Reading side-chain changes in a minibinder for a chalcone isomerase domain protein

The target is a chalcone isomerase domain-containing protein from unclassified Alphaproteobacteria, and the sequence used may be just one domain of it. The site of interest spans several strands, a neighboring helix and the loops around them.

Target sequence: MKNFIFLTLALAIIPSLAKAEPYTYAPDNCDMQITFPEKPFIETKCLTSGEKKDCTDIVTYKKIIPPDASVNFRVTCVGYDKKELDTYTNEVVEKTLNKLMKDQGMEAYDVSSDDADGIRRATSMSVGTKDDVPYIYSGQIWIGDKSMFTLEAQMKGPKNDEIDKTFANILRDTYPKKLKVEKPNLKEK

The binder is a 65-residue helical minibinder that starts with no reliably predicted position on the target.

Starting binder sequence: NDPSDSFMYLLYELSQVIIDSDDDDDDDEVKEKLEYIYKKLKKYHGVSEEEFKRLLRVFKNIYKV

Predicted starting complex, target first:
């Protein structure tokens, strides 16, 4: 007798989740798309500089499983001229990501960057314990043809299968819109 | 600093081991590669066994499903 009995009992308590539908955030001015298991909170913030008004969506997704397991995503996608985007070399993107992570109170360490299918990206991950709370954090910057996409993802608390899966699935379902991304043919490089 | 010991390079290597493995075969070579990566993450970056197991689970969900 193994753990099968525990799995059977978990199915009785999810009527409120039956109405969640996946939501893909993929605005026209963004090179990237990201898919959440349910609609995130989208807040548009506008900055006025002189007579120009620049608006950016701030997309947040949070799921909390009491007492102390959570996942949190924060995404922005900002349109830029191609000439401005071309200044974001791999080194610049890496430094920008390091600063973003440091501003969030994460320990800065190595980031990696590459160019994939005309999209430059930097990514970093942090793993540890902060104030006696375990966490995994992922920071990413993607530079496309017309936009800069930033993603900050964190899961906190003890091991939780649903939180861990939600974190991973959202990261897997974040990718460039213009690329034909074959859904994970993970046997191929 | 040896680039092959950097945290992000080790995570890249982890992803490649997972991508190249077949359906969680009990392959001694795969186990050896995972143990090698874990030992470096532990030695150079302070990653605990429980943290590594959680990372491995997350990466499997990203790359194998």
């Amino acid at each position: 007798m193994k753990n099968f009995i525990f799995l059977t009992l978990a199915l009785a308590i999810i009527p409120s989740l039956a109405k969640a539908e996946p939501y893909t955030y993929a605005p026209d001015n963004c090179d990237m798309q990201i898919t959440f298991p349910e609609k995130p909170f989208i807040e548009t913030k506008c900055l006025t500089s002189g007579e120009k008004k620049d608006c950016t969506d701030i997309v947040t997704y949070k799921k909390i499983i009491p007492p102390d397991a959570s996942v949190n995503f924060r995404v922005t996608c900002v349109g830029y001229d191609k000439k401005e985007l071309d200044t974001y070399t791999n080194e610049v993107v890496e430094k920008t990501l390091n600063k973003l992570m440091k501003d969030q109170g994460m320990e800065a360490y190595d980031v990696s960057s590459d160019d994939a299918d005309g999209i430059r990206r930097a990514t970093s991950m942090s793993v540890g314990t902060k104030d006696d709370v375990p966490y995994i954090y992922s920071g990413q910057i993607w530079i496309g043809d017309k936009s800069m996409f930033t993603l900050e993802a964190q899961m906190k608390g003890p091991k939780n299968d649903e939180i861990d899966k939600t974190f991973a699935n959202i990261l897997r379902d974040t990718y460039p819109k213009k690329l034909k991304v074959e859904k994970p043919n993970l046997k191929e490089k | 600093n040896d680039p092959s010991d950097s945290f992000m390079y080790l995570l890249y290597e982890l992803s490649q081991v997972i991508i190249d493995s077949d359906d969680d075969d009990d392959d001694d070579e795969v186990k050896e590669k995972l143990e090698y990566i874990y030992k470096k993450l532990k030695k150079y970056h302070g990653v605990s066994e429980e943290e590594f197991k959680r990372l491995l689970r997350v990466f499997k969900n990203i790359y194998k499903v």

All structures and binding outcomes here come from computer predictions of the complex, not from measurements. Each candidate is made from, and compared with, the best design so far, called the parent sequence.

Is the L55K candidate an improvement over the parent sequence? No, it is a predicted step backward. The change puts a charged lysine in place of a greasy leucine in the binder's third helix. Neither version docks convincingly, so no contact can account for the decline.

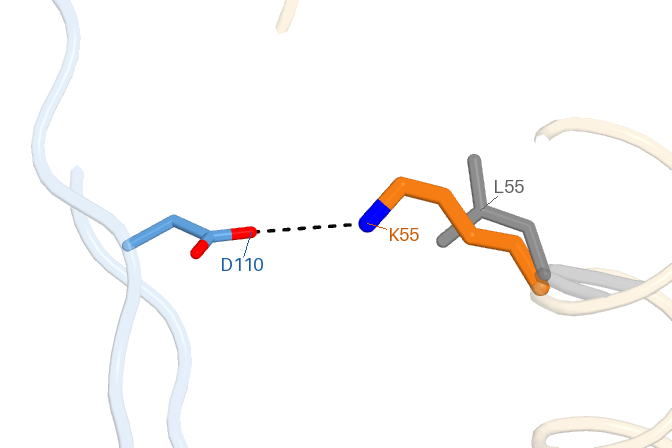
L55K near target Asp110, with the old binder laid onto the new pose, the old side chain gray, the new one orange and the target's residues blue. Here and below, any dashes link polar atoms that lie close in one sampled model; the discussion ignores those that don't recur across predictions.

Does K64I impair binding? Yes, predicted binding is impaired. Here a charge gives way to a hydrophobic side chain, in the loop at the binder's end. The placement is again uncertain before and after, leaving the cause unknown.

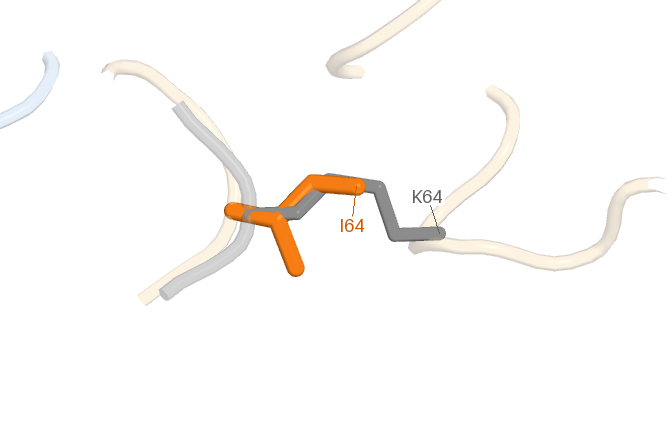
K64I, with the old binder laid onto the new pose and no target residue near enough to draw.

Does K53L reduce the binder's affinity? No, predicted affinity rises greatly, and this candidate becomes the parent sequence. The binder now takes up a definite position, yet Leu53, in its third helix, makes no consistent contact with the target. Leucine favors helices and may steady the binder's own fold, though that is only an inference.

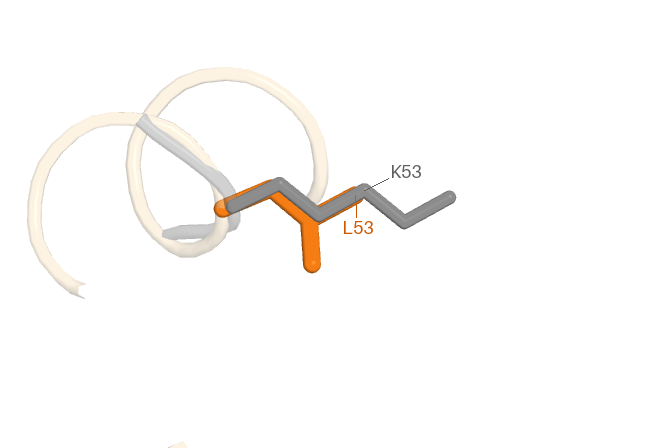
K53L, with no target residue near enough to draw.

Suppose N61F were present. Would the binder become a poorer one? No, a better one in the prediction, and the change is kept. Asn61, in the third helix, rests against target Ala168 and hydrogen bonds through its backbone to Arg172. Phe61 keeps both contacts and also reaches Asp164 and Lys165. The broad ring probably helps by covering more of the target's helix, since even charged residues offer carbon stems to lie against.

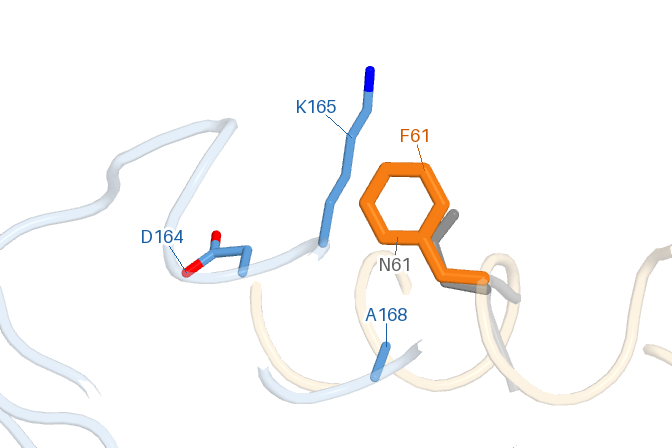
N61F beside target Asp164, Lys165 and Ala168.

Is binding gained or reduced with F59I? Reduced, and sharply so in the prediction. Phe59 of the third helix touches Met125 on a target strand, whereas the shorter, branched isoleucine has no lasting contact. Binder Leu55 also loses target Val127 and Ile136, while binder Glu51 picks up Gly128 and a hydrogen bond to Thr129. The ring may support the hydrophobic packing of this whole region.

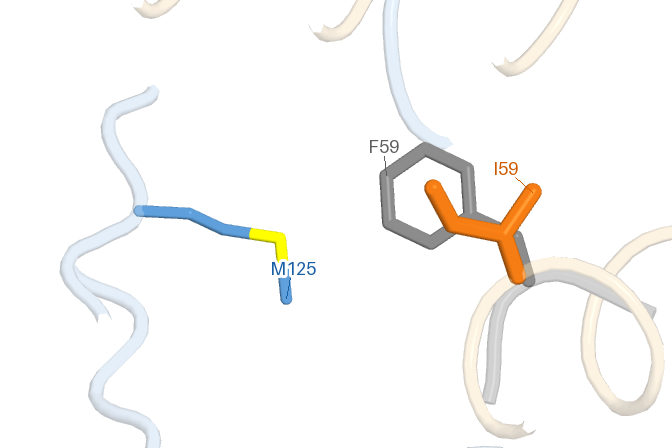
F59I beside target Met125.

True or false: M8F strengthens binding. False; predicted binding gets much weaker. Met8, in the binder's first helix, nestles among target Asp110, Val111, Ser112, Thr123, Ser124 and Met125, and its backbone hydrogen bonds to Asp110. Phe8 retains only Ser112, and binder Leu55 and Glu51 trade contacts as they do with F59I. A flexible methionine can apparently follow a contour that a rigid ring cannot.

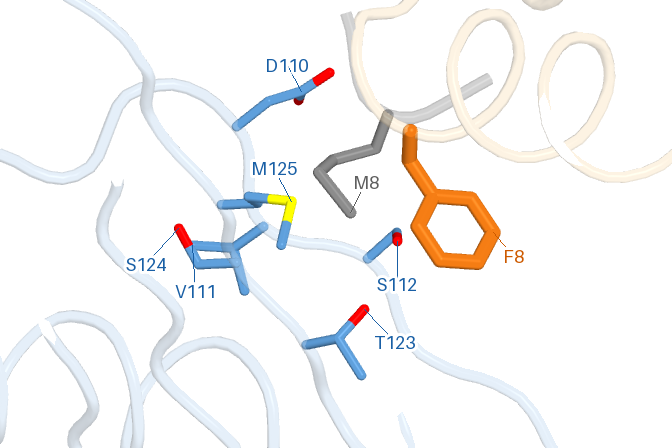
M8F with target Asp110, Val111, Ser112, Thr123, Ser124 and Met125.

Does the K64V candidate improve on the parent sequence? No, it is predicted to be on par, and Lys64 stays. The lysine has no regular partner on the target, and valine only grazes Arg172, while binder Arg54 loses its contact with Met155. Position 64 seems to lie at the fringe of the interface.

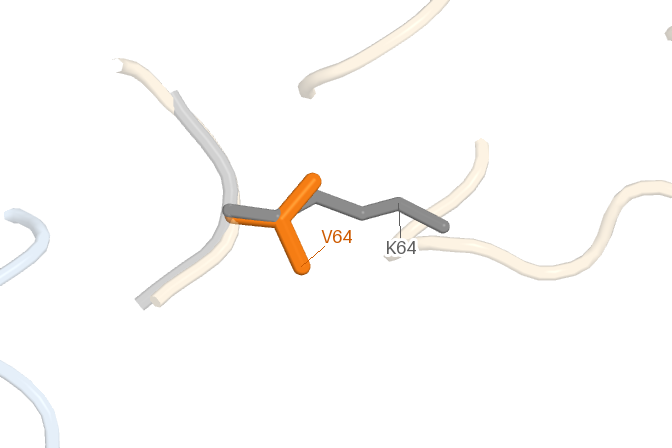
K64V, with no target residue near enough to draw.

Does M8Y impair binding? Yes, modelled binding is severely impaired. Tyr8 keeps the backbone hydrogen bond to target Asp110, touches Ser112 and adds a hydrogen bond to the backbone of Lys189, but gives up Val111 and the Thr123 to Met125 stretch. Binder Ser6, Arg54 and Leu55 lose contacts too, while Glu51 again finds Thr129. Both aromatic replacements abandon the same stretch of strand, which suggests a problem of shape that new hydrogen bonds do not repair.

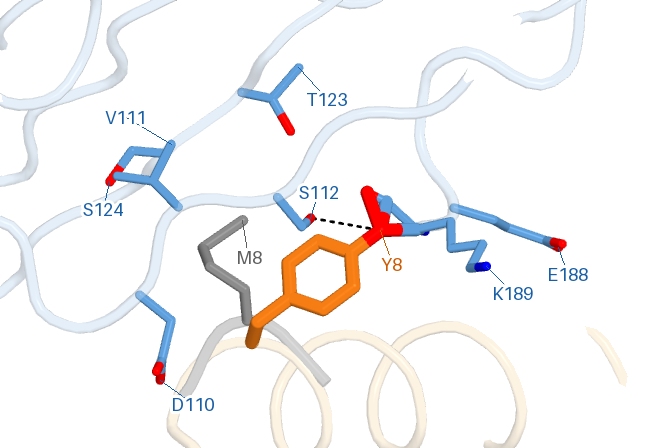
M8Y with nearby target residues, including Asp110, Ser112, Thr123 and Lys189.

Do L11Y, V58R and F61G together reduce affinity? Yes, predicted affinity falls steeply. In the parent sequence, Leu11 of the first helix meets target Met125, Val58 of the third meets Phe167, and Phe61 covers the target's helix. The candidate has no dependable placement at all. Extra bulk at 11, a charge facing an aromatic ring at 58 and the loss of the side chain at 61 are all plausible causes, and they cannot be separated.

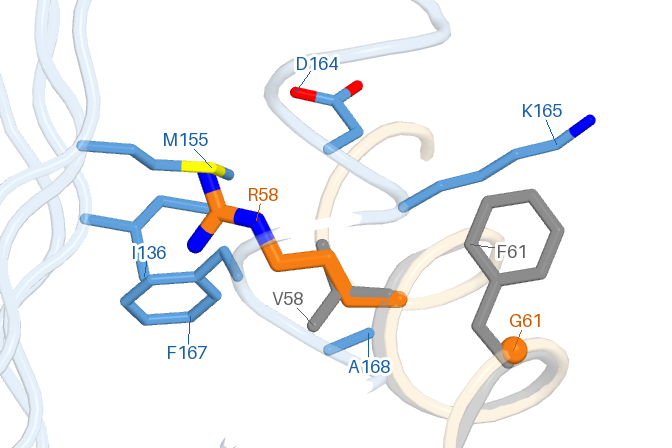
V58R and F61G, laid onto the earlier design's pose, near target Met155, Asp164, Phe167 and Ala168.

Suppose S6L were present. Would binding be poorer? No, it is computed to be about as good as before, and the parent sequence stands. Ser6, in the loop before the first helix, hydrogen bonds to target Asp110, while leucine simply leans on it. Binder Arg54 and Leu55 lose Ile136, and Glu51 gains Gly128 and Thr129. The serine's bond thus looks dispensable, and the Glu51 rearrangement does not by itself signal weaker binding.

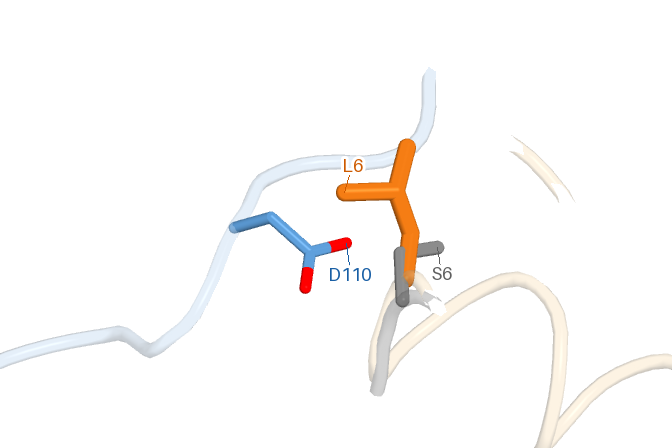
S6L beside target Asp110.

Is binding gained or reduced with E51A, R54E and F61W, all in the third helix? Reduced, by a large predicted margin, and the binder no longer settles into a clear position. In the parent sequence, Glu51 touches target Val127 and Phe61 lies along the target's helix. Arg54 rests on Ile136 and Met155, hydrogen bonds to the backbone of Gly157 and Pro158, and forms a salt bridge with Asp164. Glutamate cannot donate those bonds and would repel the aspartate, making R54E a likely contributor, although the trimmed Ala51 or bulkier Trp61 could also be responsible.

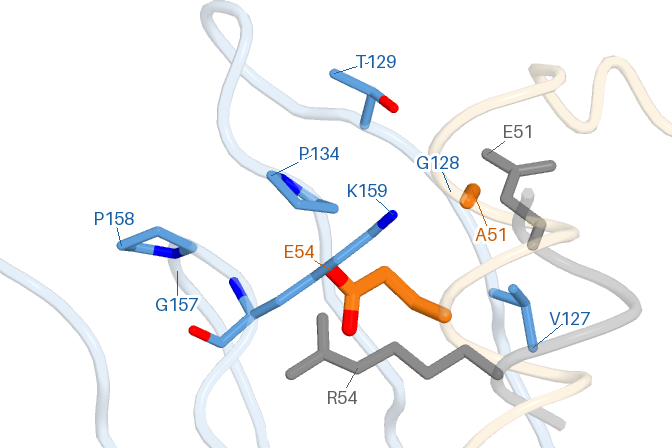
R54E and E51A near target Val127, Thr129, Gly157, Pro158 and Lys159.

True or false: V65P strengthens binding. True, predicted binding improves, and the change is carried forward. Val65, the binder's last residue, has no stable contact, whereas Pro65 sits against target Arg172. Proline restricts the backbone and may hold a loose tail where it can meet the arginine.

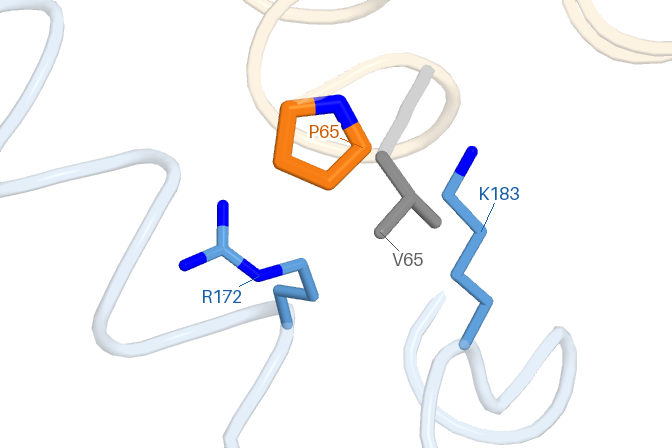
V65P near target Arg172 and Lys183.

Is a candidate with Y12N, I18V and K64F an improvement over the parent sequence? Yes, a predicted improvement, and all three changes are kept. In the first helix, Tyr12 has no persistent target contact, but the smaller Asn12 hydrogen bonds to Ser112. Position 18 in that helix and position 64 in the tail have no steady partner before or after. The new bond is an appealing explanation, but no candidate tests it alone. Binder Arg54 packs less against Asp164, though their salt bridge remains, and Phe59 loses Met125, so that particular contact appears not to be essential.

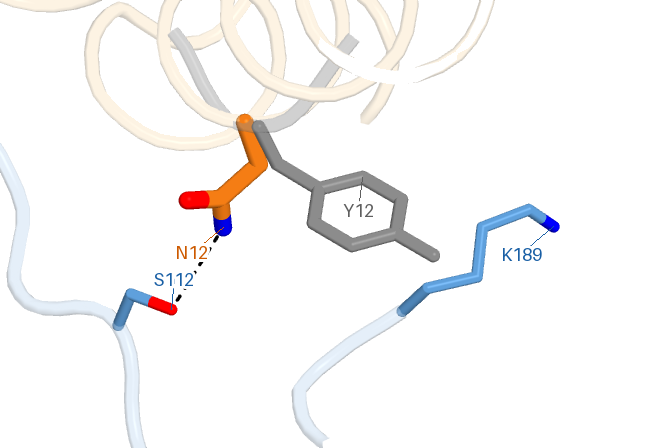
Y12N near target Ser112 and Lys189.

Does V58I impair binding? No; predicted binding is left intact, and with no clear gain Val58 stays. Valine touches target Phe167, and the slightly longer isoleucine also reaches Met155 and Asp164. There seems to be room for either, and touching more residues does not automatically help.

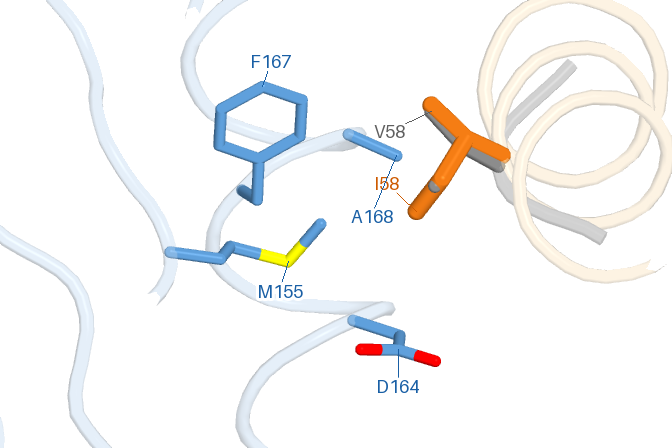
V58I with target Met155, Asp164, Phe167 and Ala168.

Does V47H reduce affinity? Yes, modelled affinity drops heavily. Val47, in the loop before the third helix, only brushes target Val127, and histidine makes no lasting contact, yet the whole binder shifts. Its Ser6 and Phe7 lose their hydrogen bonds to target Asp110, and Phe7 leaves Tyr109. Instead, binder Lys40 pairs with Asp110 and Tyr36 bonds to Thr123. The valine may help organize the binder in a way that a larger, more polar ring cannot.

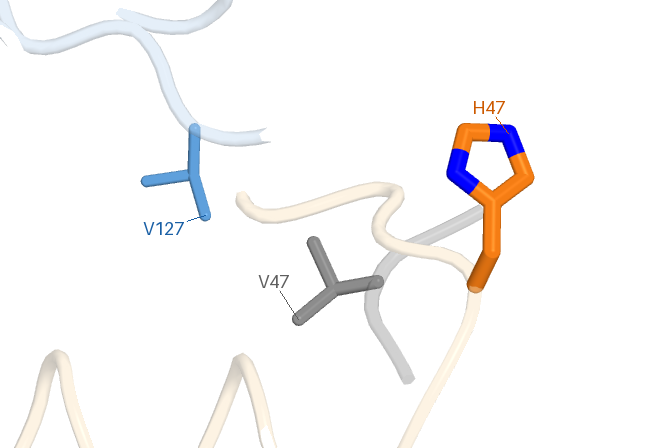
V47H beside target Val127.

The best design overall carries Y12N, I18V, K53L, N61F, K64F and V65P. It is predicted to bind far better than the starting sequence, with a confidently modelled interface.

Final binder sequence: NDPSDSFMYLLNELSQVVIDSDDDDDDDEVKEKLEYIYKKLKKYHGVSEEEFLRLLRVFKFIYFP

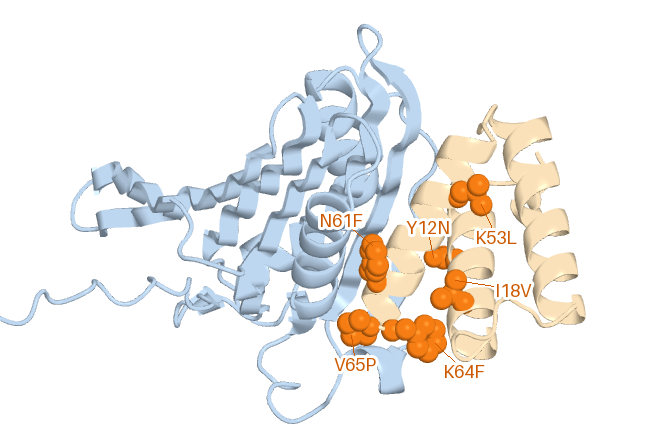
The whole final complex, with the target pale blue, the binder pale orange and the side chains that differ from the start as orange spheres.

The predictions favor a binder that covers the target's strands with one helix and reaches its helix with another. On the first binder helix, position 8 wants flexible methionine against the strands around Ser112 and Met125. Phe7 and Leu11 add hydrophobic cover, the backbone bonds to Asp110, and a small polar residue at 12 can reach Ser112.

On the third helix, the favored design has Arg54 and Arg57 facing the acidic patch of target Asp161 and Asp164, leucine at 55 against Ile136, and valine or isoleucine at 58 against Phe167. Phe61 and Ile62 cover Ala168, and Pro65 meets Arg172. Leu53, Phe59 and Val47 are worth keeping despite having little or no direct contact in the final complex.

The predictions argue against aromatic rings at 8, isoleucine at 59 and histidine at 47. Less certainly, since these are tested only in combination, they discourage an acid at 54, a charge at 58, tyrosine at 11 and glycine or tryptophan at 61.